User: The target is an SDR family oxidoreductase from Actinomycetes: MARPTSLADATDEDLERHFAINTRPVFRALKEAALHMRHGGRVVVISSGATVVAHPGAGLYAAGKAAAEQLARAATHELGPRGITVNSVLPGATRTDALQAQMPADVAASIRSQTPLGRLGEPADIASVVAFLVSDEGAWINGQSIHASGGLF

The starting minibinder is: EEEEEEEEEEEELLEELRKLLEELGLPDIEVYIGGGVAVIKRDPRKPIDHEPLKKFLEKLLEILFDRSGIF

Backbone model:
Amino acid sequence: MARPTSLADATDEDLERHFAINTRPVFRALKEAALHMRHGGRVVVISSGATVVAHPGAGLYAAGKAAAEQLARAATHELGPRGITVNSVLPGATRTDALQAQMPADVAASIRSQTPLGRLGEPADIASVVAFLVSDEGAWINGQSIHASGGLF
Amino acid sequence: EEEEEEEEEEEELLEELRKLLEELGLPDIEVYIGGGVAVIKRDPRKPIDHEPLKKFLEKLLEILFDRSGIF
Repeated sequence: MARPTSLADATDEDLERHFAINTRPVFRALKEAALHMRHGGRVVVISSGATVVAHPGAGLYAAGKAAAEQLARAATHELGPRGITVNSVLPGATRTDALQAQMPADVAASIRSQTPLGRLGEPADIASVVAFLVSDEGAWINGQSIHASGGLF
Repeated sequence: EEEEEEEEEEEELLEELRKLLEELGLPDIEVYIGGGVAVIKRDPRKPIDHEPLKKFLEKLLEILFDRSGIF
């Protein structure tokens, strides 16, 4: 897992590690789709709000994710002739059982107050978006970075 | 060292997810997980049942978010 690192403290190895973790897997998945995916396929990349909202120490992480999003965007022009859509989903703050137990109450309250829909997301909220995008009904959404955040960003 | 251990954990996770896909009857779904990113691919052969798909996706996203921390 990549850890927060200021730009002043970051090394070339940190940069390369973030790209290896967050960019290369998306590139490989897109290449595999380009080579082998059937007509009418779907690709959805789960990215992060870090590409939209900047945080201290998260620059390399966000850069790797943003590179992945741009690769996905570019792939739409190459895969579109086969009826394949490629989209990214950017989740908001999302509650898991483990995260619920560990999140400070004041952080949770701040997220709720900043989120127009007034709550933390749940995995099911994001799953519904992804399921729609991979369905036949999602065919006209292509090349998008979709904020599934309750309006947090 | 740390990178090698993370790759082994990733492969075990992918195997677990592949077993879940098989149990849920979702042969058209492929998943790839890097450190903090996931890619869901559907290579259609048949119409897909949305309920098993949502169940799988909820599990996948729970795992991904625990690995990625808050977001």

Where do they meet?

Expert: The binder's second strand pairs with the target strand running from R42 to I46, and its second helix lies against the target helix spanning P123 to V134. All structures and binding changes here are computed by a model that evaluates predicted interfaces, not measured.

User: What does H to S at position 50 of the binder do?

Expert: H50, in the second helix, has no steady target contact. The variant ranks lower. Serine finds no partner either, so the contacts leave the drop unexplained.

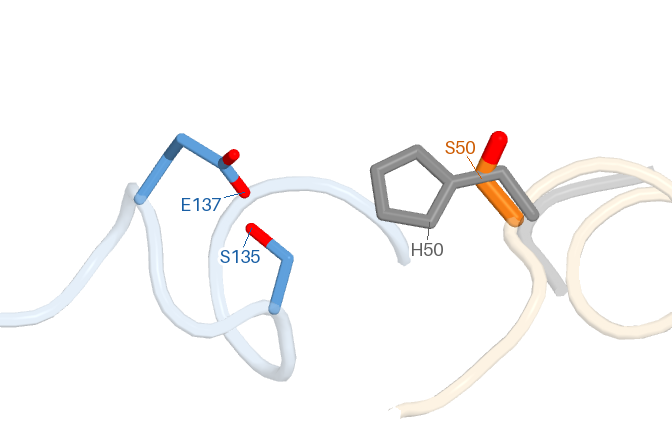
H to S at position 50 near target S135 and E137, with the old side chain gray, the new one orange and target residues blue. Here and below, any dashes link polar atoms that lie close in one sampled model; the text follows the consensus of the predictions, so the two can differ.

User: How about A to K at position 38, V to L at 39 and L to E at 61?

Expert: Strand residue A38 pairs with target I46, V39 touches target V26 and A29, and helix residue L61 meets target I46, I126 and A127. The predicted effect is strongly negative, with no reliable placement of the binder. Burying charges near I46 may be responsible, though no substitution is isolated.

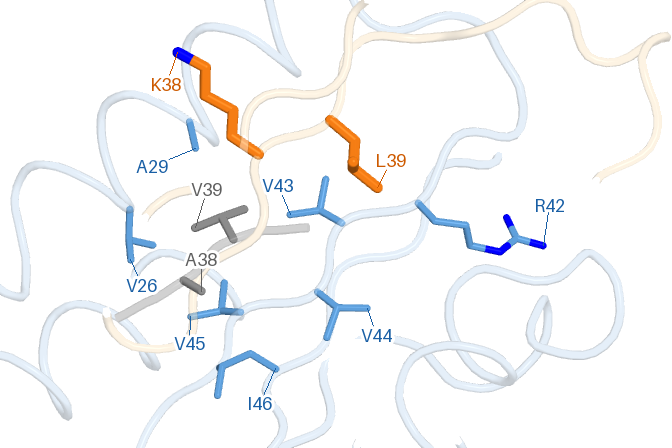
V to L at position 39 and A to K at 38, overlaid on the earlier pose, with target V26, A29 and R42 to I46.

User: And D to S at position 43, E to Y at 58 and F to W at 65?

Expert: Loop residue D43 forms a salt bridge with target R38. On the helix, E58 touches target A124, and F65 sits among target P91, T94, T96 and I126. This ranks far lower. Tyrosine moves to target P123 and tryptophan keeps F65's partners, but serine loses the bridge, one plausible cost among the three changes.

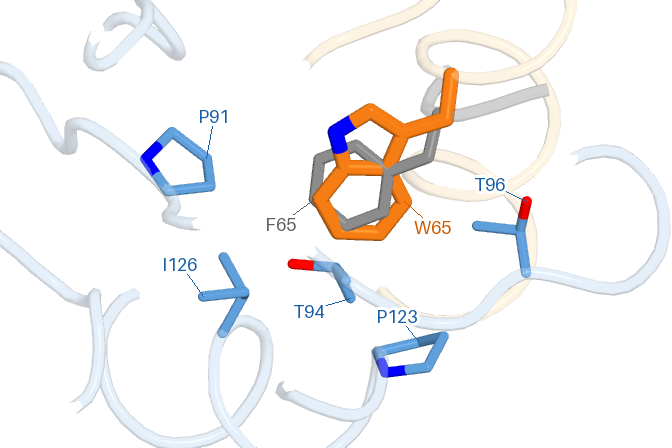
F to W at position 65, with target P91, T94, T96, P123 and I126.

User: What about G to S at position 34, K to M at 41 and F to L at 56?

Expert: On the strands, G34 grazes target I21 and P25, and K41 rests on target M37 and V43. Helix residue F56 has no steady partner. The variant ranks much lower, and its pose is too uncertain to suggest a cause.

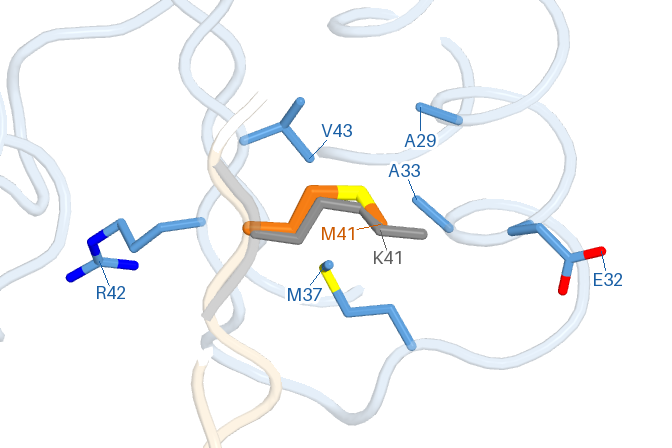
K to M at position 41, with target A29, M37 and V43.

User: I to R at position 40?

Expert: I40 pairs its backbone with target V44 and nestles against target I46 and V130. The predicted effect is sharply negative. The binder shifts, strand pairing is lost, and arginine only brushes target R38. This nonpolar patch probably cannot accommodate a long, charged side chain.

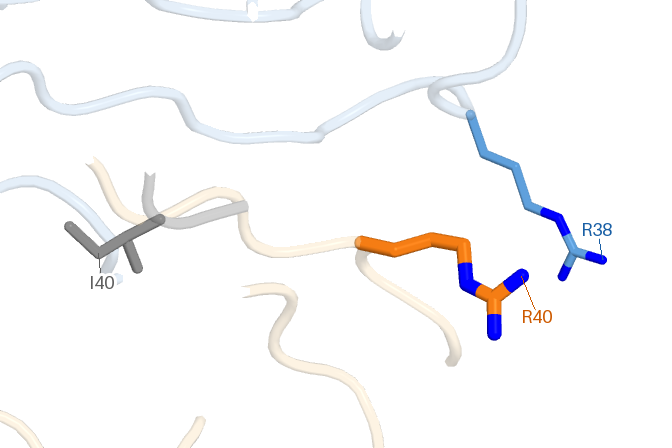
I to R at position 40 near target R38, with the old binder overlaid on the new pose.

User: L to F at position 57?

Expert: Helix residue L57 lies against target A127, V130 and A131. Phenylalanine ranks far lower. It reaches target V134 instead of A131, and binder A38 loses its pairing with target I46, suggesting that the ring pries the interface apart.

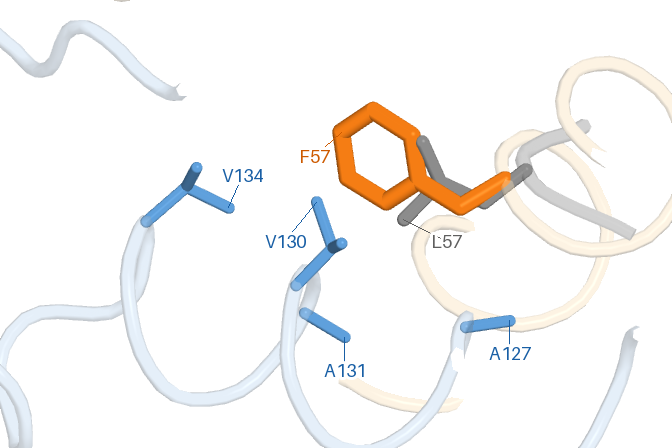
L to F at position 57, with target A127, V130, A131 and V134.

User: D to E at position 66?

Expert: Helix residue D66 hydrogen-bonds to target T96. The predicted effect is negative. Glutamate touches target T96 and A98 without that bond, perhaps because its extra carbon overshoots.

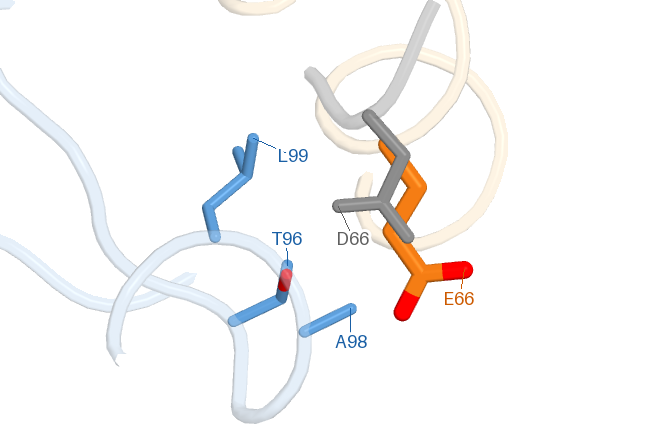
D to E at position 66, with target T96, A98 and L99.

User: G to V at position 35?

Expert: This loop glycine skims target I21. The ranking hardly moves. Valine only grazes target I21 and N22, apparently burying little. The starting sequence remains the working design.

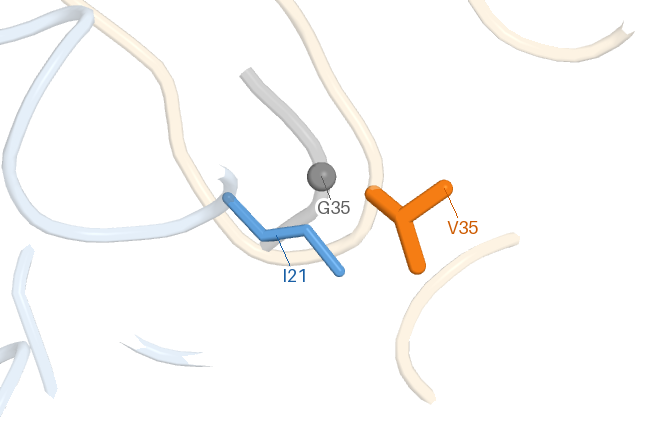
G to V at position 35, with target I21.

User: H to M at position 50?

Expert: The histidine lacks a steady partner. Methionine ranks higher and enters the working design. It settles against target A131 and S135, so a long, nonpolar side chain seems to reach a surface that histidine and serine do not engage.

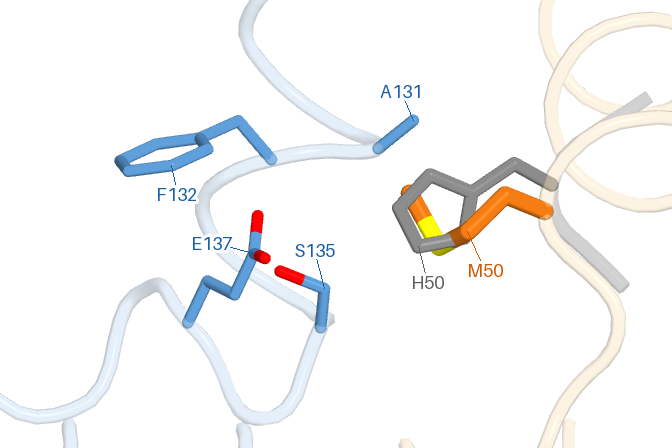
H to M at position 50, with target A131, F132, S135 and E137.

User: What of V to T at position 37, P to G at 44 and E to T at 58?

Expert: In the working design, strand residue V37 lightly touches the target around I21 and N22. Loop residue P44 meets target G40 and G41, and E58 meets target A124. The predicted effect is positive, and all three are carried forward. T37 hydrogen-bonds to target N22 and the I21 backbone, G44 skims target R38, and T58 contacts target P123 and A124. Binder D28 also gains a salt bridge to target R38. The hydroxyl at 37 may help, but the credit cannot be divided.

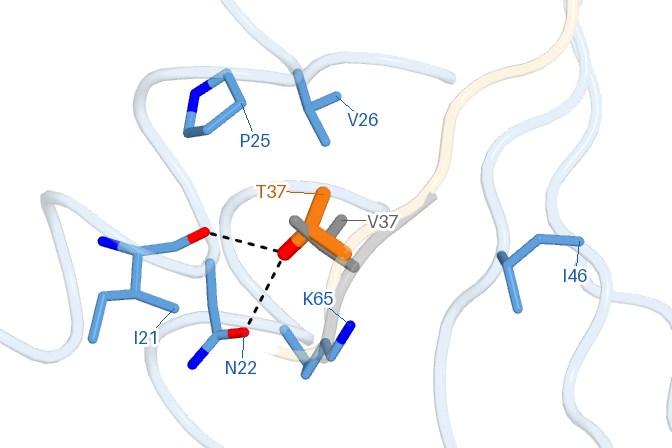
V to T at position 37, with target I21, N22, P25 and V26.

User: G to E at position 44, L to D at 53 and E to N at 62?

Expert: G44 skims target R38. On the helix, L53 covers target A131 and V134, and E62 touches target P123. This ranks far below the working design, although E44 bridges to target R38 and N62 bonds to the backbone of target D97. Aspartate largely abandons leucine's nonpolar contacts, which may outweigh those gains.

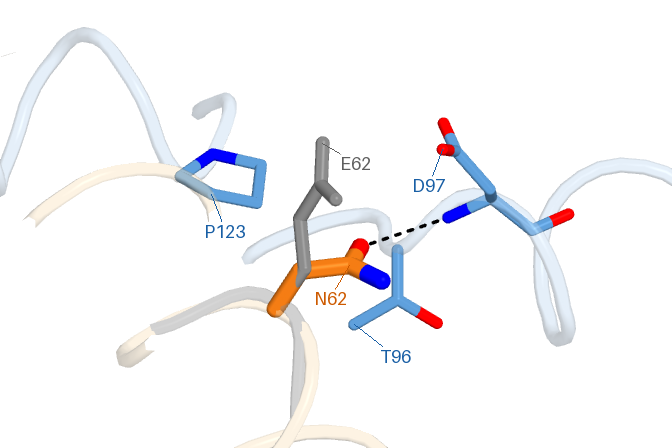
E to N at position 62, with target T96, D97 and P123.

User: F to P at position 71?

Expert: The terminal F71 rests on target A93, L99 and M103. The predicted effect is roughly neutral. Proline merely brushes target G92 to T94, so the ring's contacts appear dispensable.

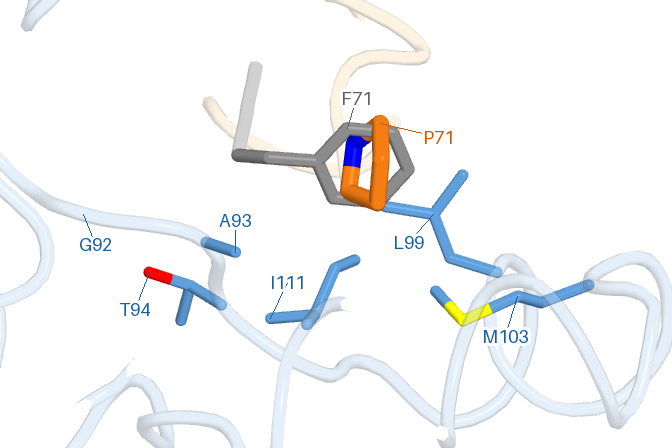
F to P at position 71, with target G92, A93, T94, L99 and M103.

User: R to Y at position 42?

Expert: Binder R42 pairs with the target's own R42, bonds to the backbone of target V134 and forms a salt bridge with target D136. Tyrosine ranks lower. It retains the strand pairing and packing but loses the other two interactions, which likely explains the drop.

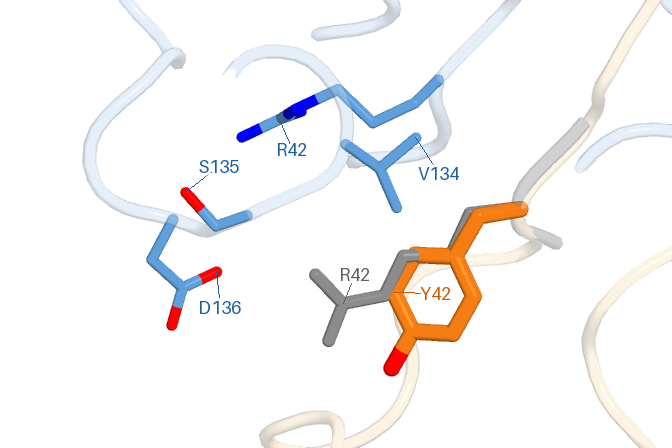
R to Y at position 42, with target R42, V134, S135 and D136.

User: F to M at position 65, I to N at 70 and F to L at 71?

Expert: F65 contacts target P91, T94, T96, P123 and I126. In the tail, I70 grazes target Y61 and L99, and F71 covers target A93, L99 and M103. The variant ranks about level. Methionine keeps P91 and T94, while both new tail residues disengage. A new backbone bond between binder S68 and target M1 might compensate.

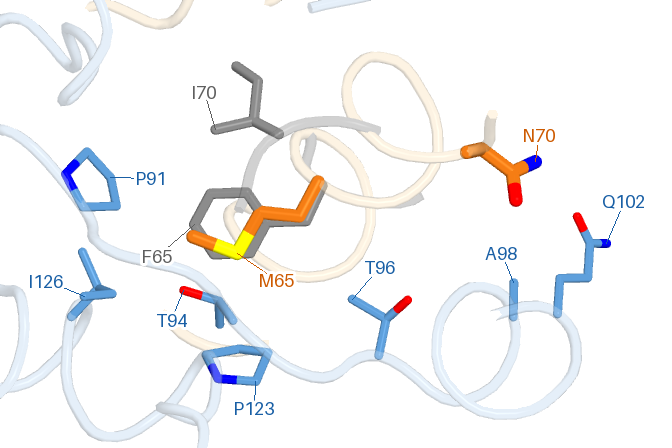
F to M at position 65 and I to N at 70, with target P91, T94, T96 and Q102.

User: V to I at position 39, L to M at 57 and F to M at 71?

Expert: V39 meets target V26 and A29, L57 meets target A127, V130 and A131, and F71 meets target A93, L99 and M103. Little change is predicted. Isoleucine adds target P25, M57 keeps A127 and V130, and M71 keeps A93. Flexible methionine seems to fit at 57 where rigid phenylalanine does not.

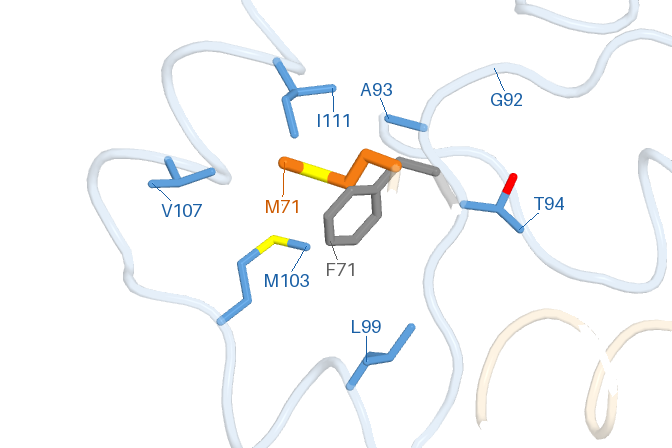
F to M at position 71, with target A93, L99 and M103.

User: K to V at position 41?

Expert: K41 lies on target M37 and V43 and now bonds to the backbone of target A29. The ranking is essentially unchanged. Valine loses the bond but keeps the packing, suggesting that nonpolar contact matters more than charge here.

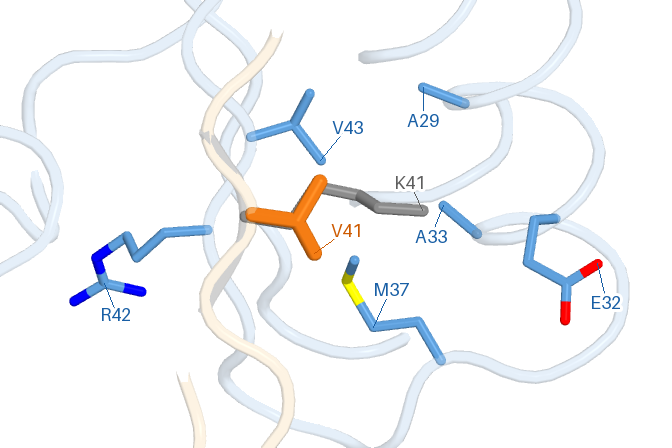
K to V at position 41, with target A29, M37 and V43.

User: Which design comes out best?

Expert: The working design, carrying M50, T37, G44 and T58, ranks higher than the start and has a confidently predicted interface: EEEEEEEEEEEELLEELRKLLEELGLPDIEVYIGGGTAVIKRDGRKPIDMEPLKKFLTKLLEILFDRSGIF

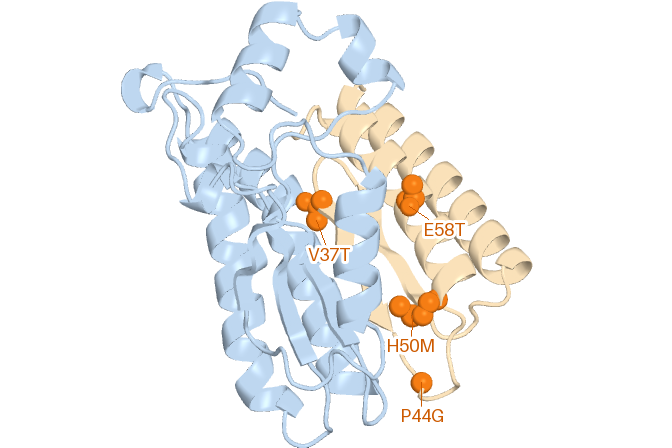
The final complex, with the target pale blue, the binder pale orange and side chains that differ from the start as orange spheres.

User: What does this target want from a binder?

Expert: The predictions favor a binder strand paired through positions 38, 40 and 42, with nonpolar A38 and I40 against target I46. Alongside it, they favor nonpolar helix residues at 50, 53, 57 and 61, covering the target from I126 to S135. Around that core, they favor well-placed polar groups: binder R42 for target D136, D66 for target T96, and possibly D43 for target R38 and T37 for target N22.

Binder positions 35, 41 and 71 tolerate the single substitutions tried. The predictions argue against arginine at 40, serine at 50, phenylalanine at 57 and a longer acid at 66. Charges at 38, 53 and 61 also look unfavorable, though that evidence comes only from combined substitutions.